Interviewer: A tryptophan sits on a helix at our site on an RNase H type-1 domain-containing protein from Hibiscus syriacus.

The target is: MEASAPRLVYSNTDGAVHKISSNGSVGGLIRNMNGDWIIGFNKPVGISTPLQAELWGILEGLHLALSHNFERLQWQTDSAEALNLVSSPMTNCSPIALVRSIANLISKQWKIEFILIRREANVAADFLAKTTADTNERAQTYIVTPQEIIPLLQRDLYGPAFLRI

The starting 76-residue minibinder is: SLEELRREYERLRHDVDALQELLAKYAGKEPIPEEIIRALQEFLEQLKDDEEAARLENAIEVYEEKRKAYEEAARQ

The predicted pose of the binder on its target:
């Protein structure tokens, strides 16, 4: 039971890898409990496998969330493998450097629940990840919902009726 | 060419960003030679910055996967 809990926010993250170059990029967004956009981001993350890109997406999303002082988050990923790695008890001892970095951020003073969602419910984050700024080597943040994201965000929130059954 | 890659690697081996740019261009055409991958692994052990280490570790894994895939294709 939660008596005076901080406001819960929802984070979606995803990673993408270019098929030929192996260049990785990540994207994500944070919404309030009503589904309203708070902030989004994308960032190139260098040569990666698909799993590595997913982990980068979680790490970069955690940095953003920490810098905005969110205290209670539900973290949505469509990667079962990434979820298992970051939820496992021995993350501080992981041989994977990204997993150790994520474990350090998770241990800060906040409450994070990681959950697995279907790819069809993570399309806005996927779009942000694939909309890479290869000519811009810096992270981008989006305080206003990008116009192309608006219909994707609605699909993520409400989805086709058949997918919910 | 491989000889040109070796010369550029030796020139750039202490400049992580420049080296990664060189290797990314080469990897788009041909697999990174195993000797360069081993040199990168030794360099990884020397890195102190966690983000740089993660980027290089990730790149090494990708270069190894591409090299192994290329060798498998060549056997066909």
């Amino acid at each position: 039971m939660e008596a005076s809990a901080p406001r819960l926010v929802y984070s979606n993250t995803d990673g993408a890898v270019h098929k030929i170059s192996s260049n990785g990029s990540v994207g994500g967004l944070i919404r309030n409990m009503n589904g309203d956009w708070i902030i989004g981001f994308n960032k190139p993350v260098g040569i990666s496998t698909p799993l590595q890109a997913e982990l980068w997406g979680i790490l970069e999303g955690l940095h953003l969330a920490l810098s905005h002082n969110f205290e209670r988050l539900q973290w949505q990923t469509d990667s079962a493998e990434a979820l298992n790695l970051v939820s496992s008890p021995m993350t501080n001892c992981s041989p994977i450097a990204l997993v150790r970095s994520i474990a350090n951020l998770i241990s800060k003073q906040w409450k994070i629940e990681f959950i697995l969602i279907r790819r069809e419910a993570n399309v806005a984050a996927d779009f942000l990840a694939k909309t890479t700024a290869d000519t811009n080597e810096r992270a981008q943040t989006y305080i206003v919902t990008p116009q192309e994201i608006i219909p994707l965000l609605q699909r993520d929130l409400y989805g086709p009726a058949f997918l919910r059954i | 060419s491989l000889e040109e890659l070796r010369r550029e690697y030796e020139r750039l081996r202490h400049d992580v960003d420049a080296l990664q740019e060189l290797l990314a261009k080469y990897a788009g055409k041909e697999p990174i030679p195993e000797e360069i991958i081993r040199a990168l692994q030794e360099f990884l052990e020397q890195l102190k910055d966690d983000e740089e280490a993660a980027r290089l570790e990730n790149a090494i894994e990708v270069y190894e996967e591409k090299r192994k895939a290329y060798e498998e294709a060549a056997r066909q």

How are mutations judged?

Designer: Every structure and binding effect here is computed, not measured. Each candidate is compared with the working design, and its mutations are kept only if it does better.

Interviewer: Should V62L be avoided?

Designer: Yes, predicted binding drops. On the binder's fourth helix, V62 rests against target I47, S48 and T49. With leucine the binder has no reliable placement, perhaps because the longer side chain doesn't fit.

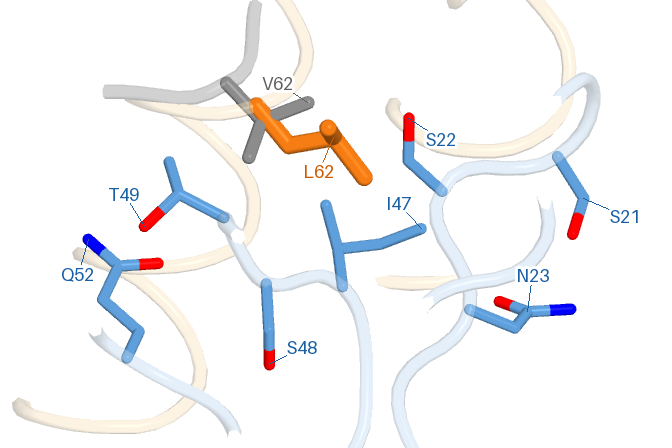
V62L on the earlier pose near target I47, S48 and T49, with the old side chain gray, the new orange and target residues blue. Here and below, any dashes link polar atoms that lie close in one sampled model; the description keeps to bonds found in a majority of the models.

Interviewer: Would R55I count as affinity-maturing?

Designer: Yes, predicted affinity rises greatly, so it joins the working design. Both side chains lie against the target's tryptophan, W56, but isoleucine removes a positive charge beside target K43, probably easing repulsion. Binder Q20 also gains contact with target V45 and G46, and binder A27 with target I47.

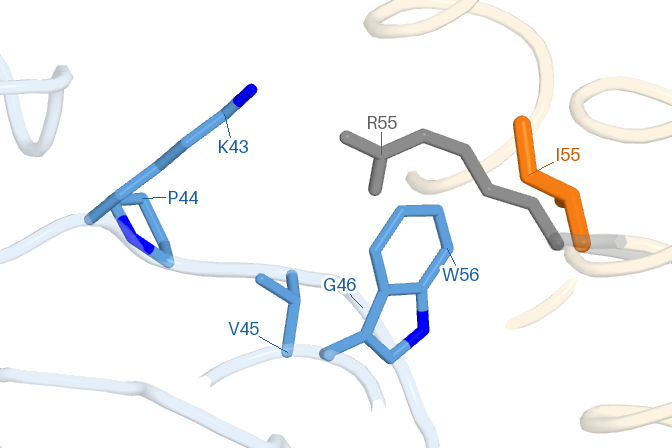
R55I beside target K43 and W56.

Interviewer: How does A54P/E57L/N58R affect recognition?

Designer: Modelled recognition suffers badly. Binder A54 normally meets target W56 and L98, while E57 and N58 hydrogen-bond to the target's A97 backbone and Q52, respectively. No dependable complex emerges. Proline may disrupt the helix, but the mutations can't be separated.

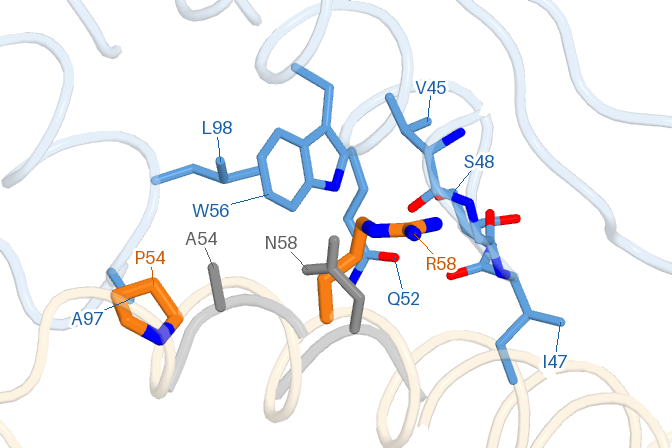
N58R and A54P on the earlier pose, with target Q52, W56 and L98.

Interviewer: With Y63F, does the binder become less sticky?

Designer: No, it's predicted to be stickier, and we keep it. Losing the hydroxyl may suit hydrophobic target I47, yet the ring now only grazes it. Binder V62 gains contact with target T49 while binder A59 loses target I47, so the contacts offer no clear explanation.

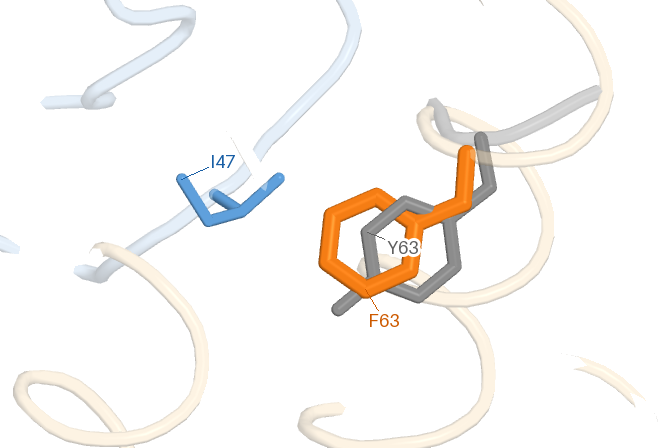
Y63F beside target I47.

Interviewer: Should D50Y be avoided?

Designer: Yes, computed binding drops. Binder D50, on the fourth helix, forms a salt bridge with target R100. Tyrosine lies against target R100 and S101, but that apparently can't replace the charge pairing.

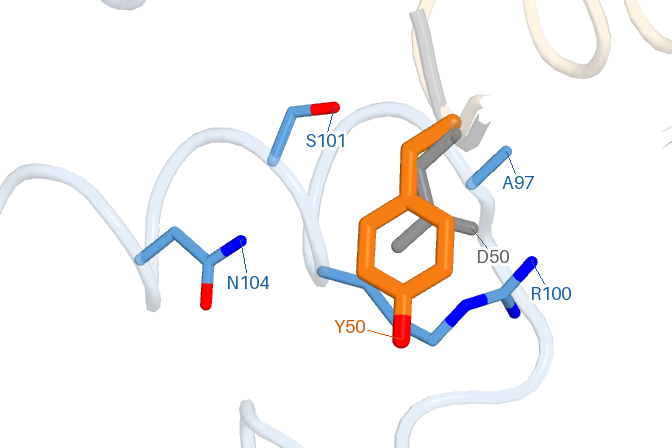
D50Y with target R100 and S101.

Interviewer: Would Q20I/E51R/E57A mature affinity?

Designer: No, it sharply erodes predicted affinity. The original side chains hydrogen-bond to the target's V45 backbone, H63 and A97 backbone, respectively. The candidate's placement is uncertain, and any of the three mutations could be responsible.

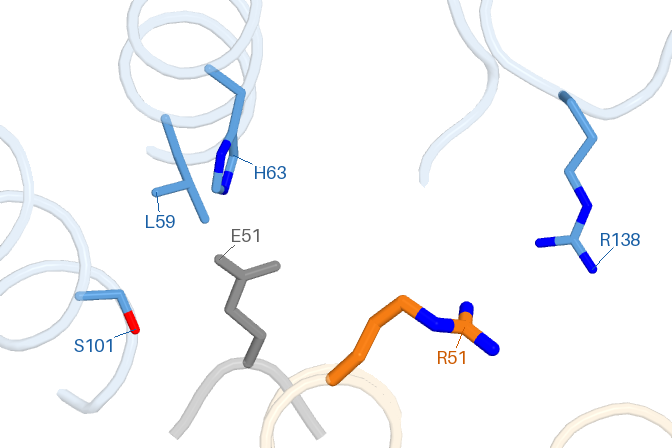
E51R with target L59, H63, S101 and R138.

Interviewer: Can you help me understand what D50H does to recognition?

Designer: Recognition is expected to suffer. Histidine hydrogen-bonds to target S101 but gives up the R100 salt bridge, and binder E51 loses target L59 and H63. Both replacements at position 50 suggest that the negative charge matters.

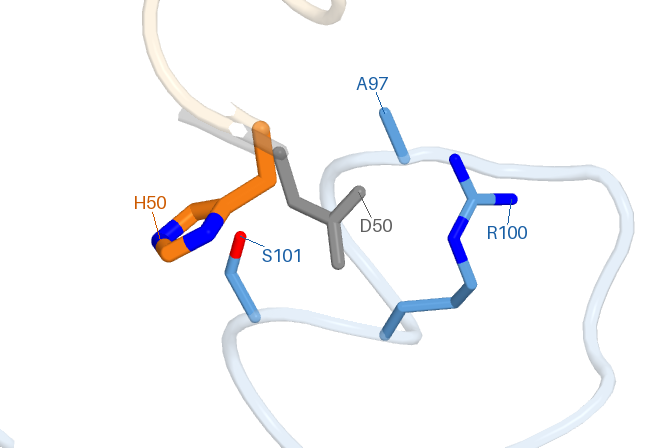
D50H with target A97, R100 and S101.

Interviewer: Is the binder less sticky with E51A/A53S/A54S?

Designer: Yes, far less in the prediction, with no settled pose. Binder E51 loses the side chain that reaches target L59 and H63, and serines replace alanines facing target A97, W56 and L98. Hydroxyls may suit that nonpolar patch poorly, though no mutation is isolated.

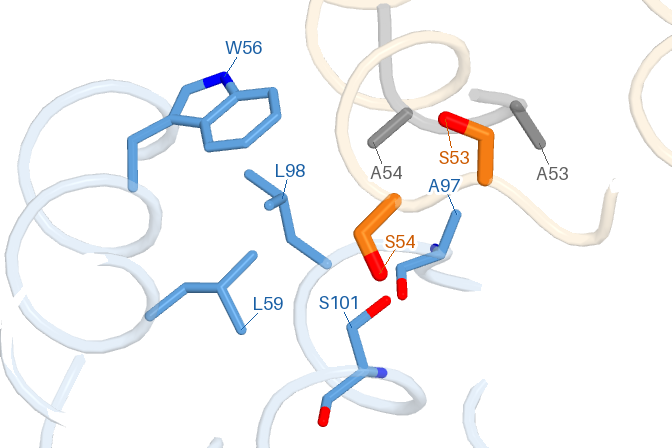
A54S and A53S on the earlier pose, near target W56, A97 and L98.

Interviewer: Is N58L one to avoid?

Designer: Yes, predicted binding drops steeply. Binder N58 hydrogen-bonds to target Q52. Leucine is similar in size but has no polar group, which may explain why no convincing complex appears.

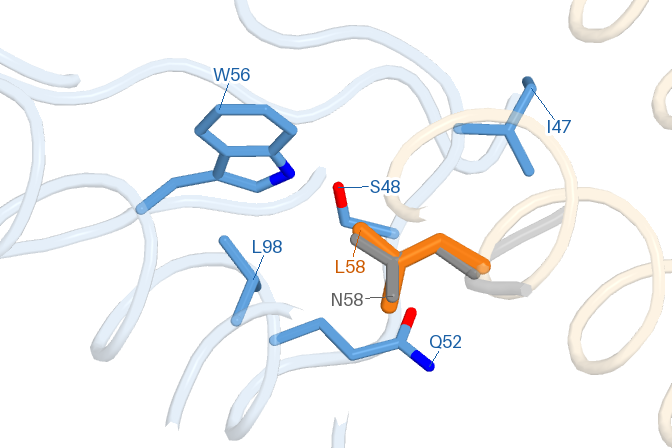
N58L on the earlier pose, near target Q52 and W56.

Interviewer: Would you call A24R/A54E/N58M affinity-maturing?

Designer: No, modelled affinity falls a long way, and the pose is unresolved. Binder A24 only brushes target N23 and I47. A54E brings charge toward target W56 and L98, and N58M removes the amide that bonds to target Q52. Their individual costs are unknown.

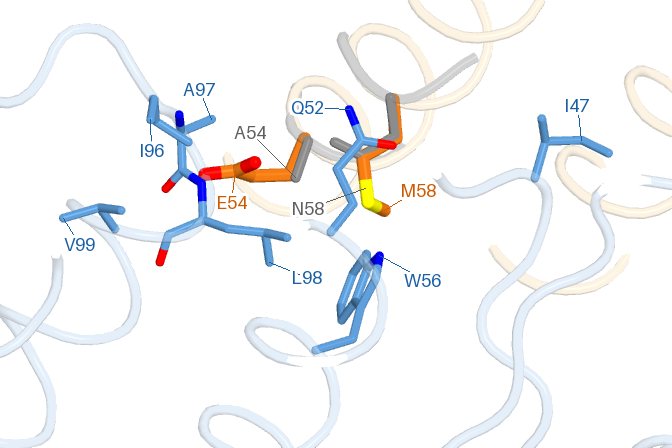
N58M and A54E on the earlier pose, with target Q52, W56 and L98.

Interviewer: What does Q20T do to recognition?

Designer: Predicted recognition suffers greatly. From the binder's second helix, Q20 hydrogen-bonds to the backbone of target V45 and leans on G46. Threonine makes no lasting contact, probably being too short to reach that strand.

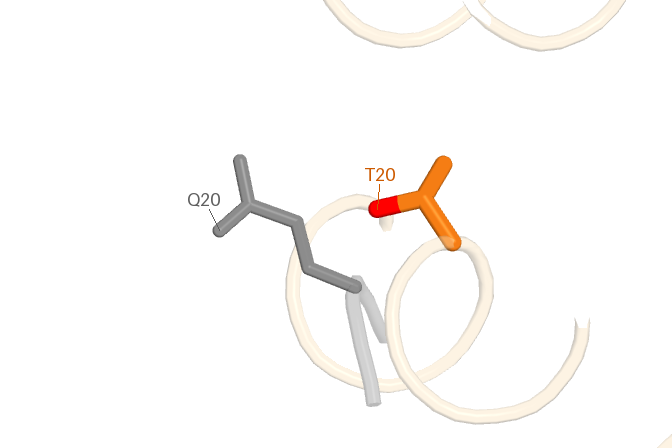
Q20T, with the old binder laid onto the new pose.

Interviewer: Does Q20R/N58S/E61Q make the binder less sticky?

Designer: No, it's modelled as stickier, and all three enter the working design. Binder R20 keeps the bond to target V45 and adds packing there, despite nearby target K43. Binder S58 hydrogen-bonds to target W56 instead of Q52. Binder Q61 rests on target T49 and Q52 without glutamate's hydrogen bond. Binder D50 and E57 gain contacts too, so the credit belongs to the set.

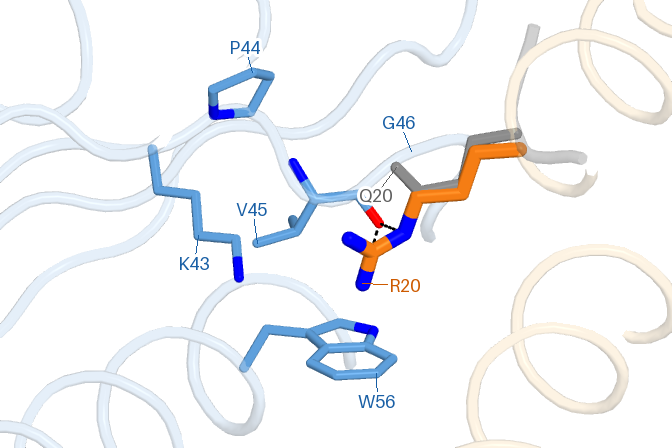
Q20R with target K43, V45 and G46.

Interviewer: Should we avoid A24W?

Designer: Yes, expected binding drops. Where alanine hardly reaches the target from the second helix, tryptophan bonds to target N23 and touches N136. However, binder R20 loses target G46, and binder E57 its bond to target L98. The bulk may shift the binder.

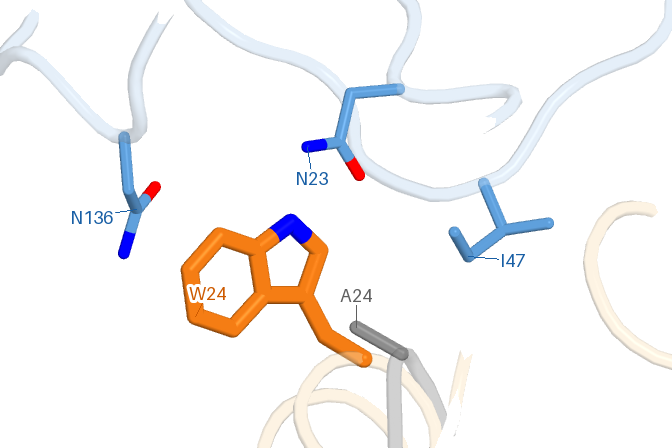
A24W with target N23, I47 and N136.

Interviewer: Does F63V mature affinity?

Designer: No, predicted affinity stays about flat, so F63 remains. In the working design its ring now lies against target I47, which valine only skims. Binder R20 also loses some packing but leaves target K43, so the effects may offset.

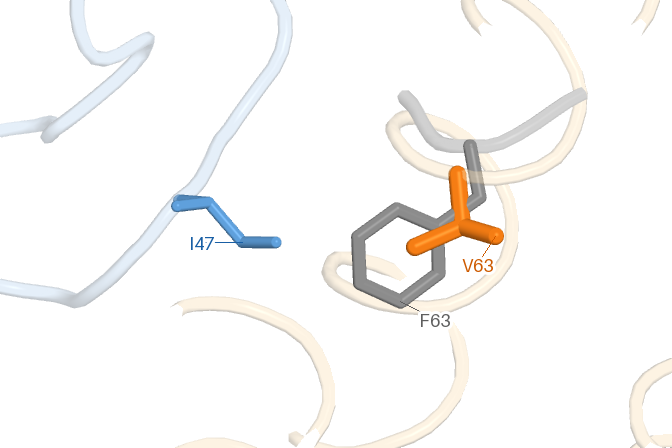
F63V beside target I47.

Interviewer: I wonder how E21A affects recognition.

Designer: Modelled recognition looks essentially the same, so E21 stays. This second-helix glutamate sits near target E137, while alanine has no stable contact. Any repulsion between the two acids seems unimportant.

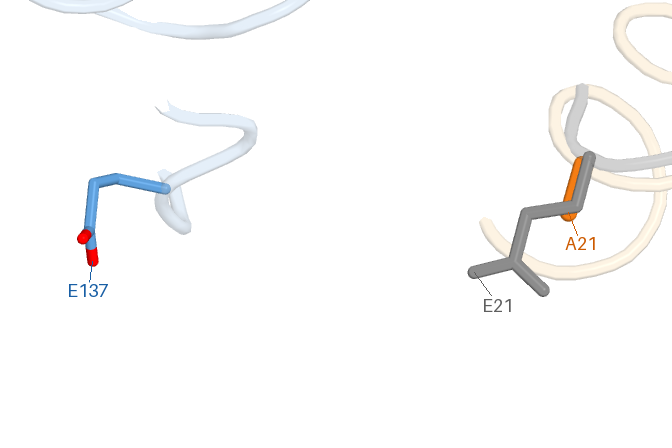
E21A with target E137.

Interviewer: And with A54I, is the binder less sticky?

Designer: Yes, it's predicted to be. Isoleucine touches target W56, A97 and L98 just as alanine does, but binder D50 loses target R100 and S101. The larger side chain may push the helix outward.

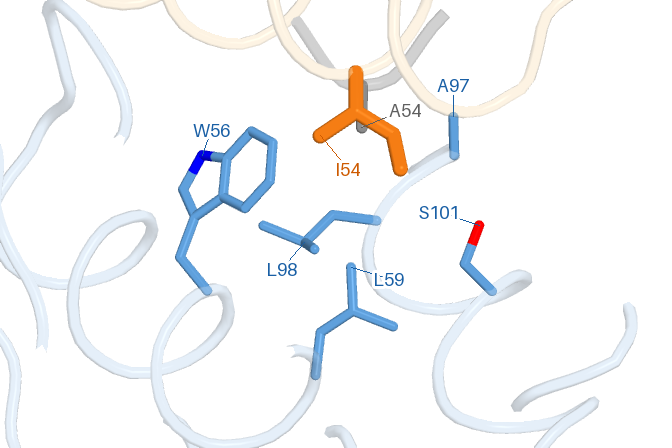
A54I among target W56, A97 and L98.

Interviewer: Should E57K be avoided?

Designer: Yes, computed binding plunges. Binder E57 lies along a target loop, touching I96 and A97 and hydrogen-bonding to the backbone of A97 and L98. Its carboxylate probably accepts bonds from backbone NH groups. Lysine can't do that, and yields no trustworthy pose.

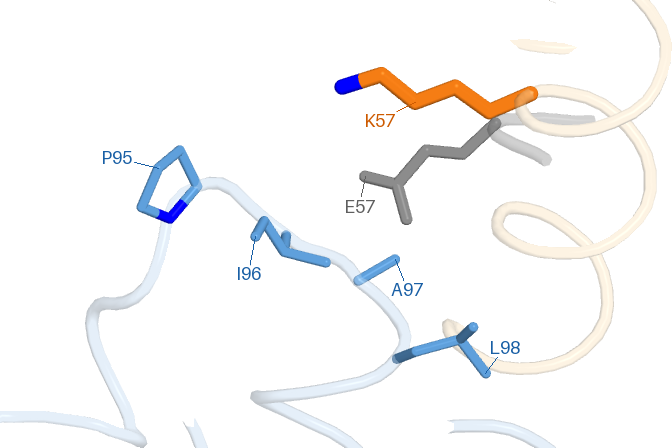
E57K on the earlier pose, near target I96, A97 and L98.

Interviewer: Would R11A/Q41K/A53K be affinity-maturing?

Designer: No, it erodes predicted affinity. Binder positions 11 and 41 make no consistent target contact before or after. A53 grazes target A97, whereas lysine brings positive charge near target R100, and binder D50 and E57 lose contacts. Repulsion is plausible, but A53K isn't isolated.

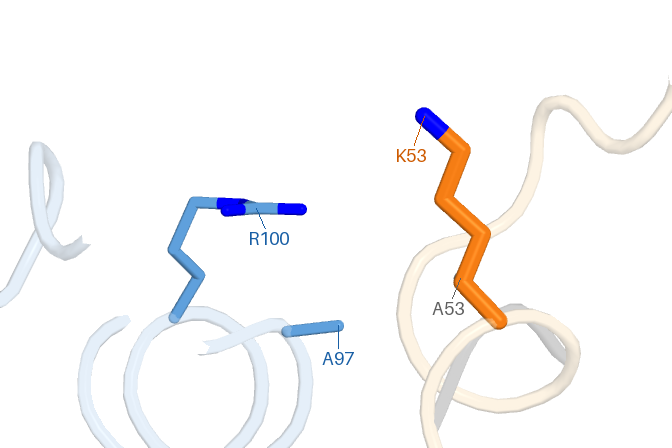
A53K with target A97 and R100.

Interviewer: Which design comes out best overall?

Designer: The one carrying Q20R/R55I/N58S/E61Q/Y63F, predicted to bind far better than the start, with a confidently modelled interface.

Its sequence is: SLEELRREYERLRHDVDALRELLAKYAGKEPIPEEIIRALQEFLEQLKDDEEAAILESAIQVFEEKRKAYEEAARQ

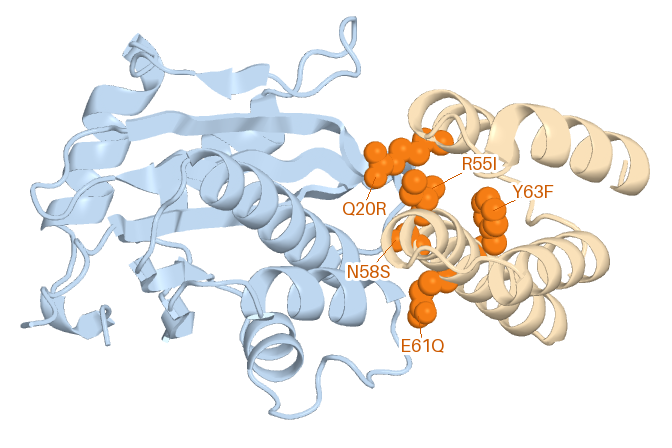
The final complex, with the target pale blue, the binder pale orange and the mutated side chains as orange spheres.

Interviewer: So what does this target want from a binder?

Designer: The predictions favor a helix that covers target W56 with a small alanine at binder position 54, an uncharged hydrophobic residue at 55 and a compact hydrogen-bonding one at 58. They favor acids at 50, for target R100, and at 57, for the target's A97 and L98 backbone. Position 20 does best with a long polar side chain reaching target V45. Binder E51, Q61, V62 and F63 complete the interface, with valine preferred over leucine at 62 and phenylalanine over tyrosine at 63. The predictions discourage added bulk at 24 or 54, a short side chain at 20, a nonpolar one at 58, and positive charge at 55, 57 or possibly 53.